Engineer: The target is lysyl-tRNA synthetase from Vibrionaceae, possibly just one domain of it, and the binder is a 94-residue minibinder. Here is the target sequence: MKLKQLKSWIQAHPDNVPHCYVIAHAGGAQYVVEVDVKQKLEPLKEDHTDEVMHFDSLDQVSEKLRKIGVKQATLRLMDPYDEFGPAEASCKEDMDITL
And this is the starting binder: SKEEEELERELDRALERLRELERERVKPLSPRDRARFSRRMEKFFKMIDFVLKEADTLSEEQRLKFYRFLIRVVEKVTPKLLEEIDRLLREERN

Co-folded model of the target and the binder:
């Protein structure tokens, strides 16, 4: 999903803002944002390049998301054990944050 | 706050215990499996260090939740690490 598409959706439906996940991966030095669209997580992408957006801090994410009307998100740490163990045993660890 | 400082110390202890366990328990593994495991644990520690930088940007209430959250992540990874090491050791001996 491109940033412009998300912004347009929120402007058209301010009472139905899609839930956003701020994702940190093992070995990562940046966050990515995934948007819950009809029970599927889609990466938030740049409008021009169609590349996944990357952020260096929660402040950067917060500034970008707040400007388009997103006021809550979930911080998610991707468990590195997902690479070692069975998929059914994997758990994502989540923490709600206010933007 | 005093509660925040206690949680921060608890997180530091949990991380140190995990580092000690990994260092000791991977010794019997083949050099290949040790290197693979070490790289993955390095990625985990880097992620923890990266997100810890956010503590200064969070409210006091959020920082308490944040430290508890990180402690739980570390505690959840620890037994998974040990189980995987045991599995690899069995495979190397067969």
């Amino acid at each position: 999903m491109k940033l412009k598409q998300l912004k347009s959706w929120i402007q058209a439906h301010p009472d139905n803002v899609p839930h956003c996940y701020v994702i940190a991966h093992a070995g990562g030095a940046q966050y990515v944002v995934e948007v819950d669209v009809k029970q599927k997580l889609e990466p938030l992408k740049e409008d021009h390049t169609d590349e996944v957006m990357h952020f260096d801090s929660l402040d950067q994410v917060s500034e970008k998301l707040r400007k388009i009307g997103v006021k809550q998100a979930t911080l998610r740490l991707m468990d590195p054990y997902d690479e070692f163990g069975p998929a059914e045993a994997s758990c994502k660890e989540d923490m709600d944050i206010t933007l | 706050s005093k509660e925040e400082e206690e949680l921060e110390r608890e997180l530091d202890r949990a991380l140190e215990r995990l580092r000690e366990l990994e260092r000791e328990r991977v010794k019997p593994l083949s050099p290949r499996d040790r290197a693979r495991f070490s790289r993955r644990m390095e990625k985990f520690f880097k992620m923890i260090d990266f997100v810890l930088k956010e503590a200064d940007t969070l409210s006091e209430e959020q920082r308490l939740k944040f430290y508890r959250f990180l402690i739980r992540v570390v505690e959840k990874v620890t037994p998974k690490l040990l189980e995987e090491i045991d599995r690899l050791l069995r495979e190397e001996r067969n």
How does the binder sit?

Analyst: Two of its helices do the work. Along helix 2, the binder's M47 lies against the target's A24, H25, A26 and L77, while F50 reaches A29, Q30, Y31 and D56. Nearby, the binder's E54 hydrogen-bonds to the target's Y31 and to the backbone of L58. At the start of that stretch, R40 pairs with the target's E83, and K43 makes a backbone-to-backbone hydrogen bond with G27. Helix 3 covers the target's strands: F69 rests on L77, E93, D94 and M95, F66 sits on M95, K76 forms a salt bridge with E93, and K80 forms one with D79.

Engineer: How firm is any of this?

Analyst: Structures and outcomes alike, whether a design gains, loses or stays level, are computed estimates and not measurements. Whether any of these designs really binds is unknown.

Engineer: Take K65F first, on helix 3. What does the lysine do beforehand?

Analyst: Very little: the binder's K65 only grazes the target's M95. With phenylalanine there, the design is a poorer predicted binder, and the parent sequence stays as it was. F65 does gain contacts, lying against the target's L75, L77, E93, D94 and M95, but the whole pose shifts and the binder's K43 loses its hold on A26 and G27. The bulky aromatic ring probably costs more elsewhere than it earns locally.

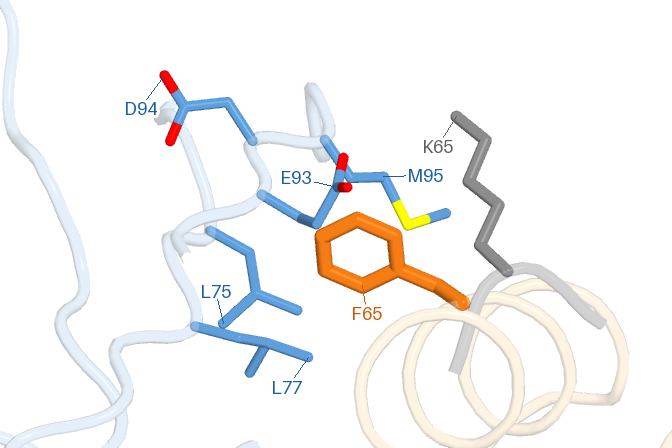
Close-up of K65F, with the old binder laid onto the new pose: old side chain gray, new one orange, and the target's L75, L77, E93, D94 and M95 in blue. Here and below, any dashes link polar atoms that lie close in one sampled model; the text counts only contacts that most of the models share.

Engineer: Next is Q62Y, one turn earlier on helix 3. What is at stake there?

Analyst: The binder's Q62 has only a light touch on the target's M95. Computed binding goes down with tyrosine, so Q62 stays. Y62 makes only slight contact itself, with M95 and T98. Meanwhile the binder's F50 loses D56, and E54 loses its hydrogen bond to Y31. The larger side chain may disturb its surroundings without finding a firm place of its own.

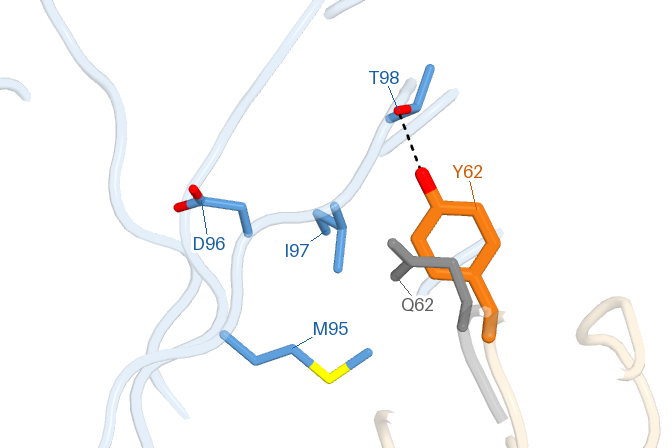
Close-up of Q62Y with the target's M95, D96, I97 and T98.

Engineer: K43D swaps a positive charge for a negative one on helix 2. What does K43 hold?

Analyst: It lies against the target's A26 and G27, and its backbone hydrogen-bonds to the backbone of G27. The replacement leaves predicted affinity about level, and the parent sequence is kept. D43 shows the same contacts, including that hydrogen bond. Since the bond belongs to the backbone, it can plausibly survive a change of side chain.

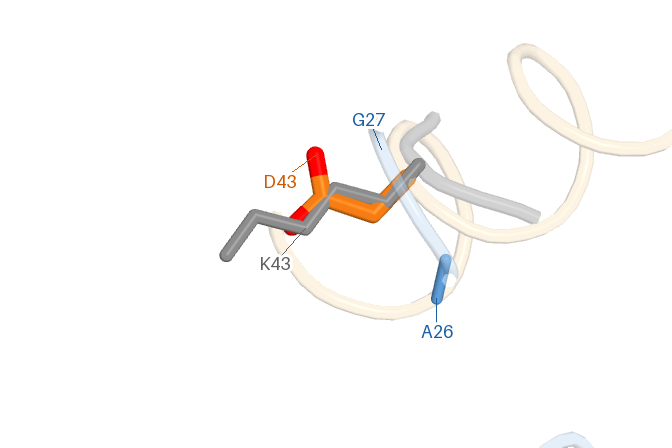
Close-up of K43D with the target's A26 and G27.

Engineer: Then E83H, toward the end of helix 3?

Analyst: The binder's E83 has no steady contact with the target. Histidine there makes no real difference to computed binding, and E83 is retained. H83 finds no steady partner either, which fits a position that contributes little to the interface.

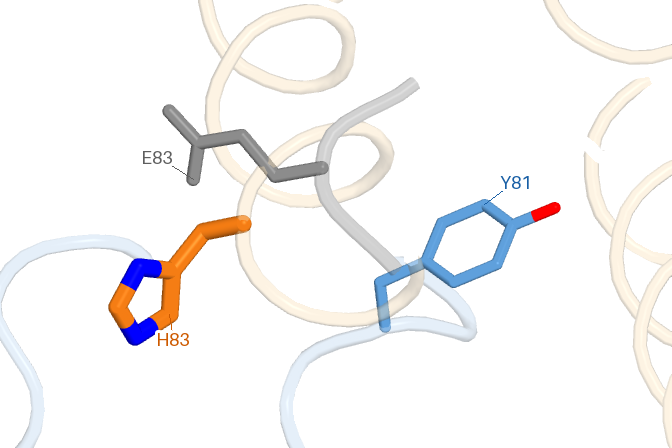
Close-up of E83H with the target's Y81.

Engineer: Back to position 65, now with K65E. The lysine grazes M95, and the target's D94 and D96 flank that residue. What does a negative charge do there?

Analyst: This design is a far better predicted binder, so K65E is carried forward into the parent sequence. E65 now rests more firmly against the target's M95. That is a small change for so large a gain, and the contacts don't explain it. Simple charge attraction is no help either, with acidic residues on both sides of M95.

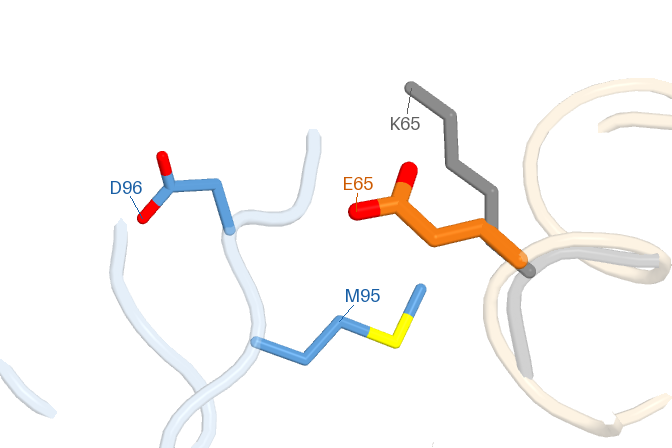
Close-up of K65E with the target's M95 and D96.

Engineer: With E65 in place, consider F66L. What does the phenylalanine touch?

Analyst: The binder's F66, on helix 3, sits on the target's M95. Predicted affinity is essentially unchanged by leucine, and F66 stays in the parent sequence. L66 still covers M95, though the binder's V51 loses its contact with Y31. Both side chains are hydrophobic, which is probably what this spot beside a methionine asks for.

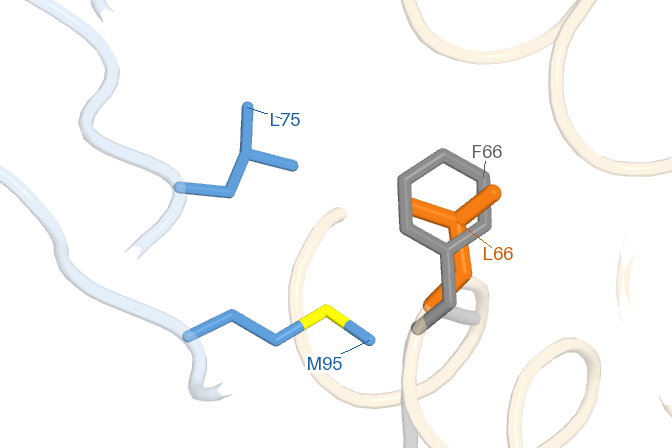
Close-up of F66L with the target's L75 and M95.

Engineer: K46A trims a long charged side chain on helix 2. Does K46 have a partner?

Analyst: Only a faint one, the target's G27. The design comes out on a par with the parent sequence, which keeps its lysine. A46 has no steady contact with the target, so little seems to have been lost with the longer side chain.

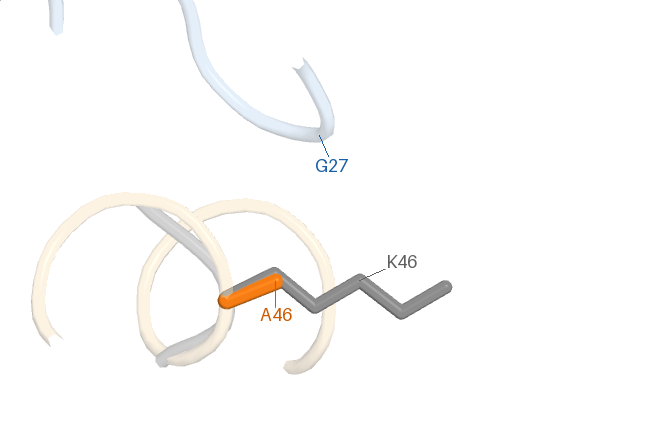
Close-up of K46A with the target's G27.

Engineer: F50S puts a small polar residue in place of a large aromatic one, also on helix 2. Where does F50 sit?

Analyst: Against the target's A29, Q30 and Y31. Computed binding falls with serine, and F50 is kept. S50 merely brushes G28, A29 and Y31. Around it, the binder's K43 gives up A26 and G27, though it picks up a salt bridge with E83. The likely reason is that serine is too small and too polar to replace the phenylalanine's hydrophobic contact.

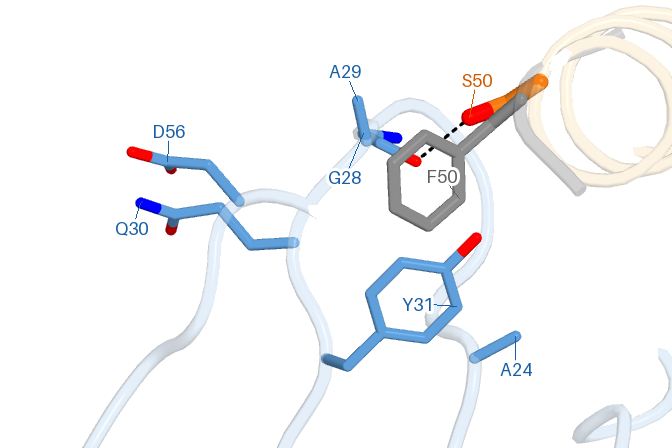
Close-up of F50S with the target's A24, G28, A29, Q30, Y31 and D56.

Engineer: Position 66 again, this time F66R. The phenylalanine covers M95, but acidic D94 and D96 are close by. Does arginine profit from them?

Analyst: No. It is a far poorer predicted binder, and F66 remains. R66 still lies against the target's M95 and gains no salt bridge. The pose shifts, the binder's R40 loses F84, and K43 loses A26 and its backbone bond to G27. Together with the leucine result, this suggests that the site tolerates a change of hydrophobic shape but not a positive charge.

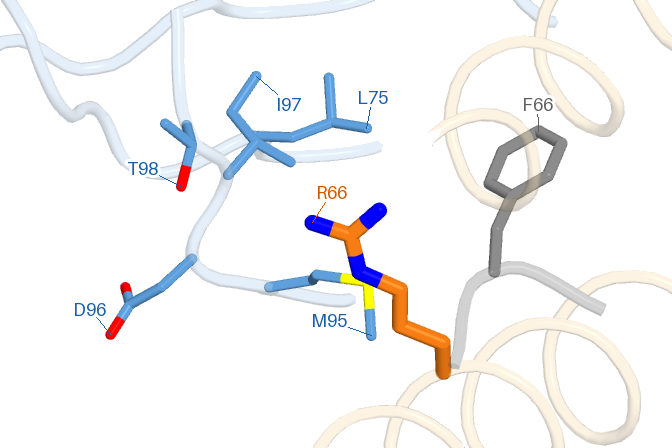
Close-up of F66R with the target's L75, M95, D96, I97 and T98.

Engineer: Q62E keeps roughly the same size but adds a negative charge. What does Q62 touch in the current parent sequence?

Analyst: It has light contacts with the target's M95, D96, I97 and T98. The replacement brings no clear change in predicted affinity, so Q62 stays. The side chain of E62 does hydrogen-bond to the backbone of T98. Glutamate and glutamine are similar in size and both polar, which may be why they score alike here.

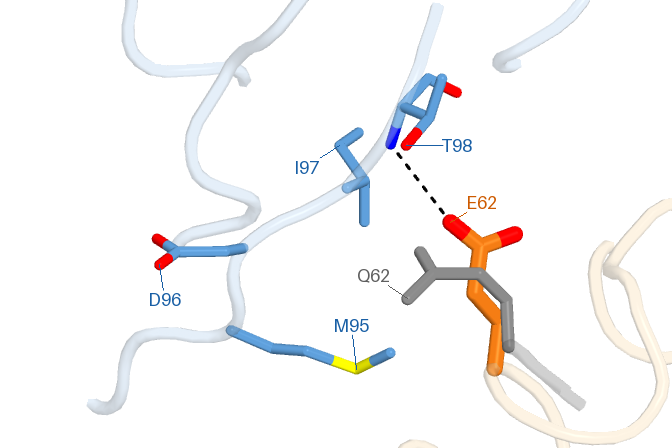
Close-up of Q62E with the target's M95, D96, I97 and T98.

Engineer: Now V77I, farther along helix 3, which adds a little hydrophobic bulk?

Analyst: The binder's V77 rests on the target's Y81. Computed binding holds steady with isoleucine, and the valine is retained. I77 keeps Y81 and adds D79. The two side chains are close in character, so one extra contact seems to count for little.

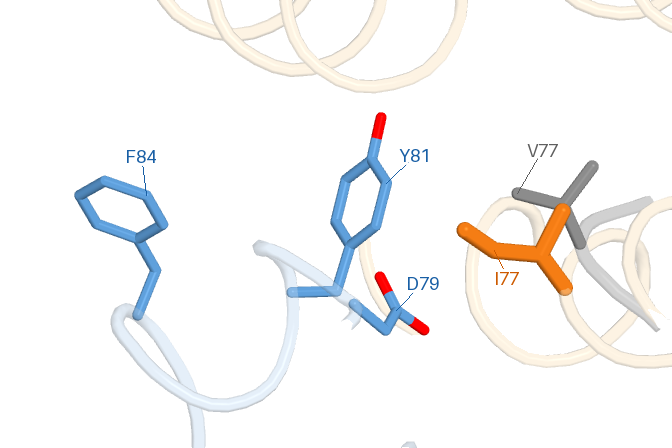
Close-up of V77I with the target's D79, Y81 and F84.

Engineer: R40A removes a positive charge near the target's E83. What is R40 doing at this point?

Analyst: In the current parent sequence it lies against the target's F84. The alanine design is neither better nor worse as a predicted binder, and R40 is kept. A40 still touches F84. Nearby, the binder's K43 forms a salt bridge with E83, L81 meets F84, and E84 reaches G85. Those new contacts may make up for the lost arginine.

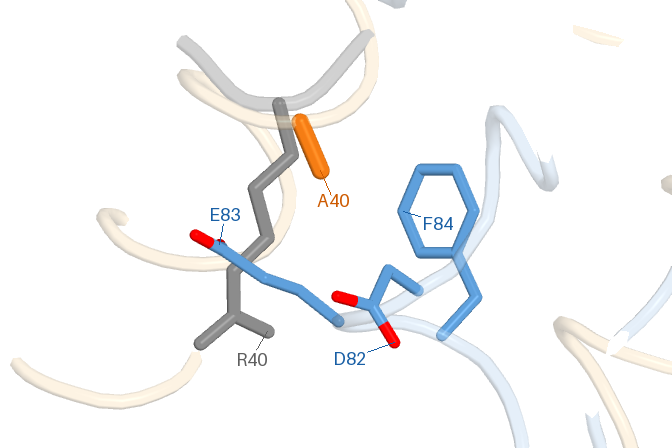
Close-up of R40A with the target's D82, E83 and F84.

Engineer: F69N is next, in the middle of helix 3. How much does F69 cover?

Analyst: A good deal: the target's L77, E93, D94 and M95. Predicted affinity falls sharply with asparagine, and F69 stays. N69 keeps only a slight touch on M95. A smaller, polar side chain probably can't replace the broad hydrophobic contact.

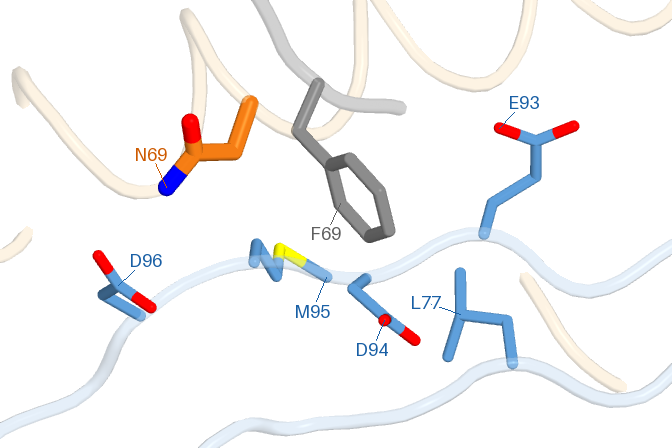
Close-up of F69N with the target's L77, E93, D94, M95 and D96.

Engineer: E54D keeps the charge but shortens the side chain on helix 2. What does E54 hold?

Analyst: It hydrogen-bonds to the target's Y31 and to the backbone of L58, and it also lies against Y31, S57 and L58. Computed binding goes up, and E54D joins K65E in the parent sequence. D54 keeps both hydrogen bonds along with its contacts to S57 and L58. Elsewhere, the binder's K43 gains a salt bridge with E83, and the side chain of K53 hydrogen-bonds to the backbone of D56. The shorter acid may simply fit better, with those neighbors possibly helping.

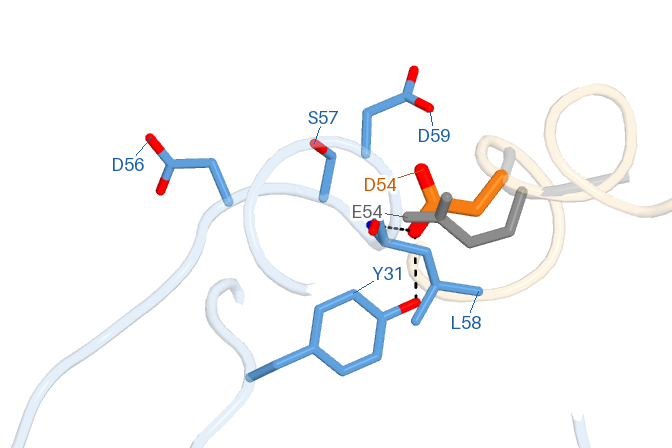
Close-up of E54D with the target's Y31, D56, S57, L58 and D59.

Engineer: K76R trades one positive charge for another on helix 3. What does K76 engage?

Analyst: The target's E93, through a salt bridge and close contact. Arginine leaves the prediction where it was, and the lysine is kept. R76 preserves the salt bridge, which is likely why the two are equivalent. The binder's Q62 does lose its hydrogen bond to the backbone of D96, with no visible penalty overall.

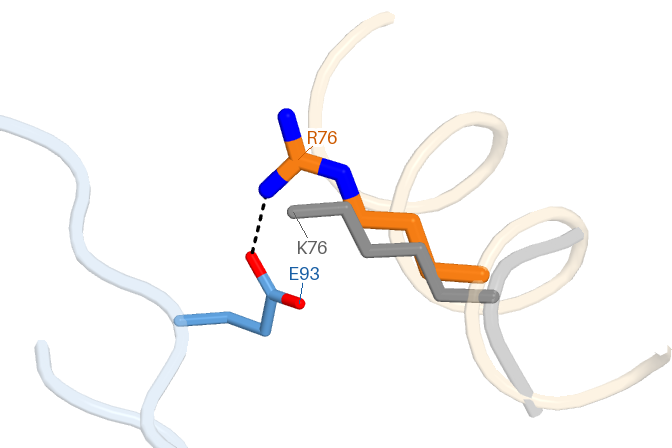
Close-up of K76R with the target's E93.

Engineer: F69V returns to position 69 with a smaller side chain that is still hydrophobic. Is that enough?

Analyst: F69 covers the target's L77, E93, D94 and M95, and valine is not a full substitute: the design is a poorer predicted binder, so the phenylalanine stays. V69 holds on to L77, E93 and M95 but loses D94. Farther off, the binder's K43 loses its salt bridge with E83, and F44 loses P80. Valine's smaller size is the probable weakness. Its loss is less severe than asparagine's, which suggests that hydrophobic character matters as well.

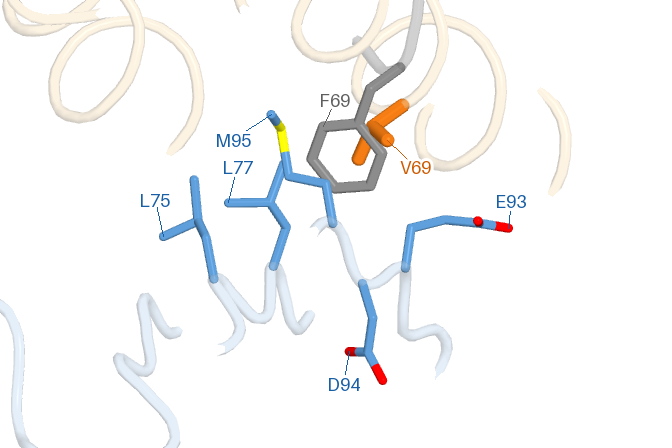
Close-up of F69V with the target's L75, L77, E93, D94 and M95.

Engineer: V77I comes up again, now with both E65 and D54 in place. Does the new background matter?

Analyst: The binder's V77 still rests on the target's Y81, and once more predicted affinity barely moves with isoleucine. V77 remains. I77 touches P80 as well as Y81, while the binder's K43 loses its salt bridge with E83. As before, the two hydrophobic side chains look interchangeable.

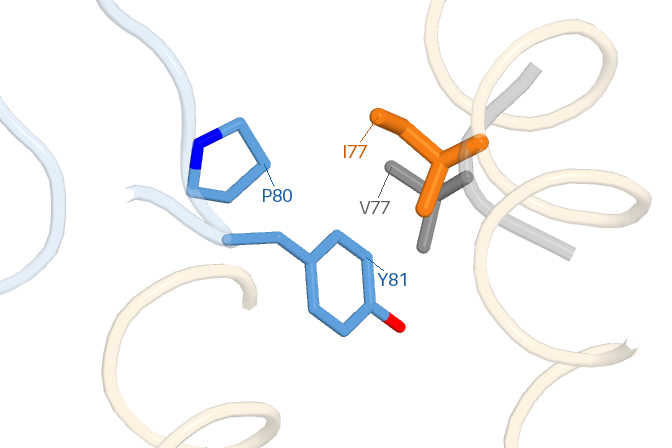
Close-up of V77I with the target's P80 and Y81.

Engineer: Which design is best overall, then?

Analyst: The starting binder with K65E + E54D. It is a far better predicted binder than the start, and its modelled interface is a confident one. Its sequence is: SKEEEELERELDRALERLRELERERVKPLSPRDRARFSRRMEKFFKMIDFVLKDADTLSEEQRLEFYRFLIRVVEKVTPKLLEEIDRLLREERN

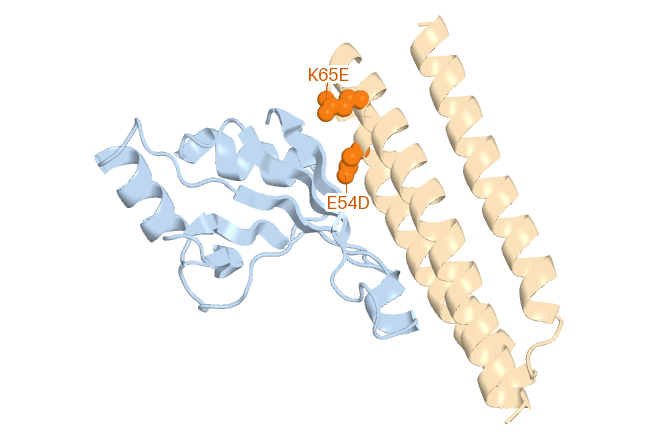
The whole final complex, with the target pale blue, the binder pale orange, and the side chains that differ from the start shown as orange spheres.

Engineer: What does this target want from a binder?

Analyst: The predictions favor a large aromatic side chain at binder position 69, over the target's L77, E93, D94 and M95; valine is too small and asparagine worse still. Position 66, against M95, wants a hydrophobic residue. Phenylalanine and leucine serve equally well, but arginine is to be avoided. At position 50, by A29, Q30 and Y31, phenylalanine is favored over serine, the only alternative examined.

Position 54 favors a short acid that can hydrogen-bond to Y31 and the backbone of L58, though aspartate is tested only with E65 already present. Position 65 strongly favors glutamate over lysine, for reasons the contacts leave open, and phenylalanine does poorly there. Position 62 accepts glutamine or glutamate but not the bulkier tyrosine. At position 76, either lysine or arginine can pair with E93.

Other positions are more forgiving. Position 43 seems to matter mainly for its backbone bond to G27, since aspartate matches lysine there. The single replacements at 40, 46, 77 and 83 change little. M47, F44 and V73 also line the interface, but they are never varied, so their importance is only inferred from their contacts. Overall, the predictions favor keeping the hydrophobic surface of helices 2 and 3 intact, and they caution against judging a replacement by its new contacts alone: F65 gains several and still loses ground.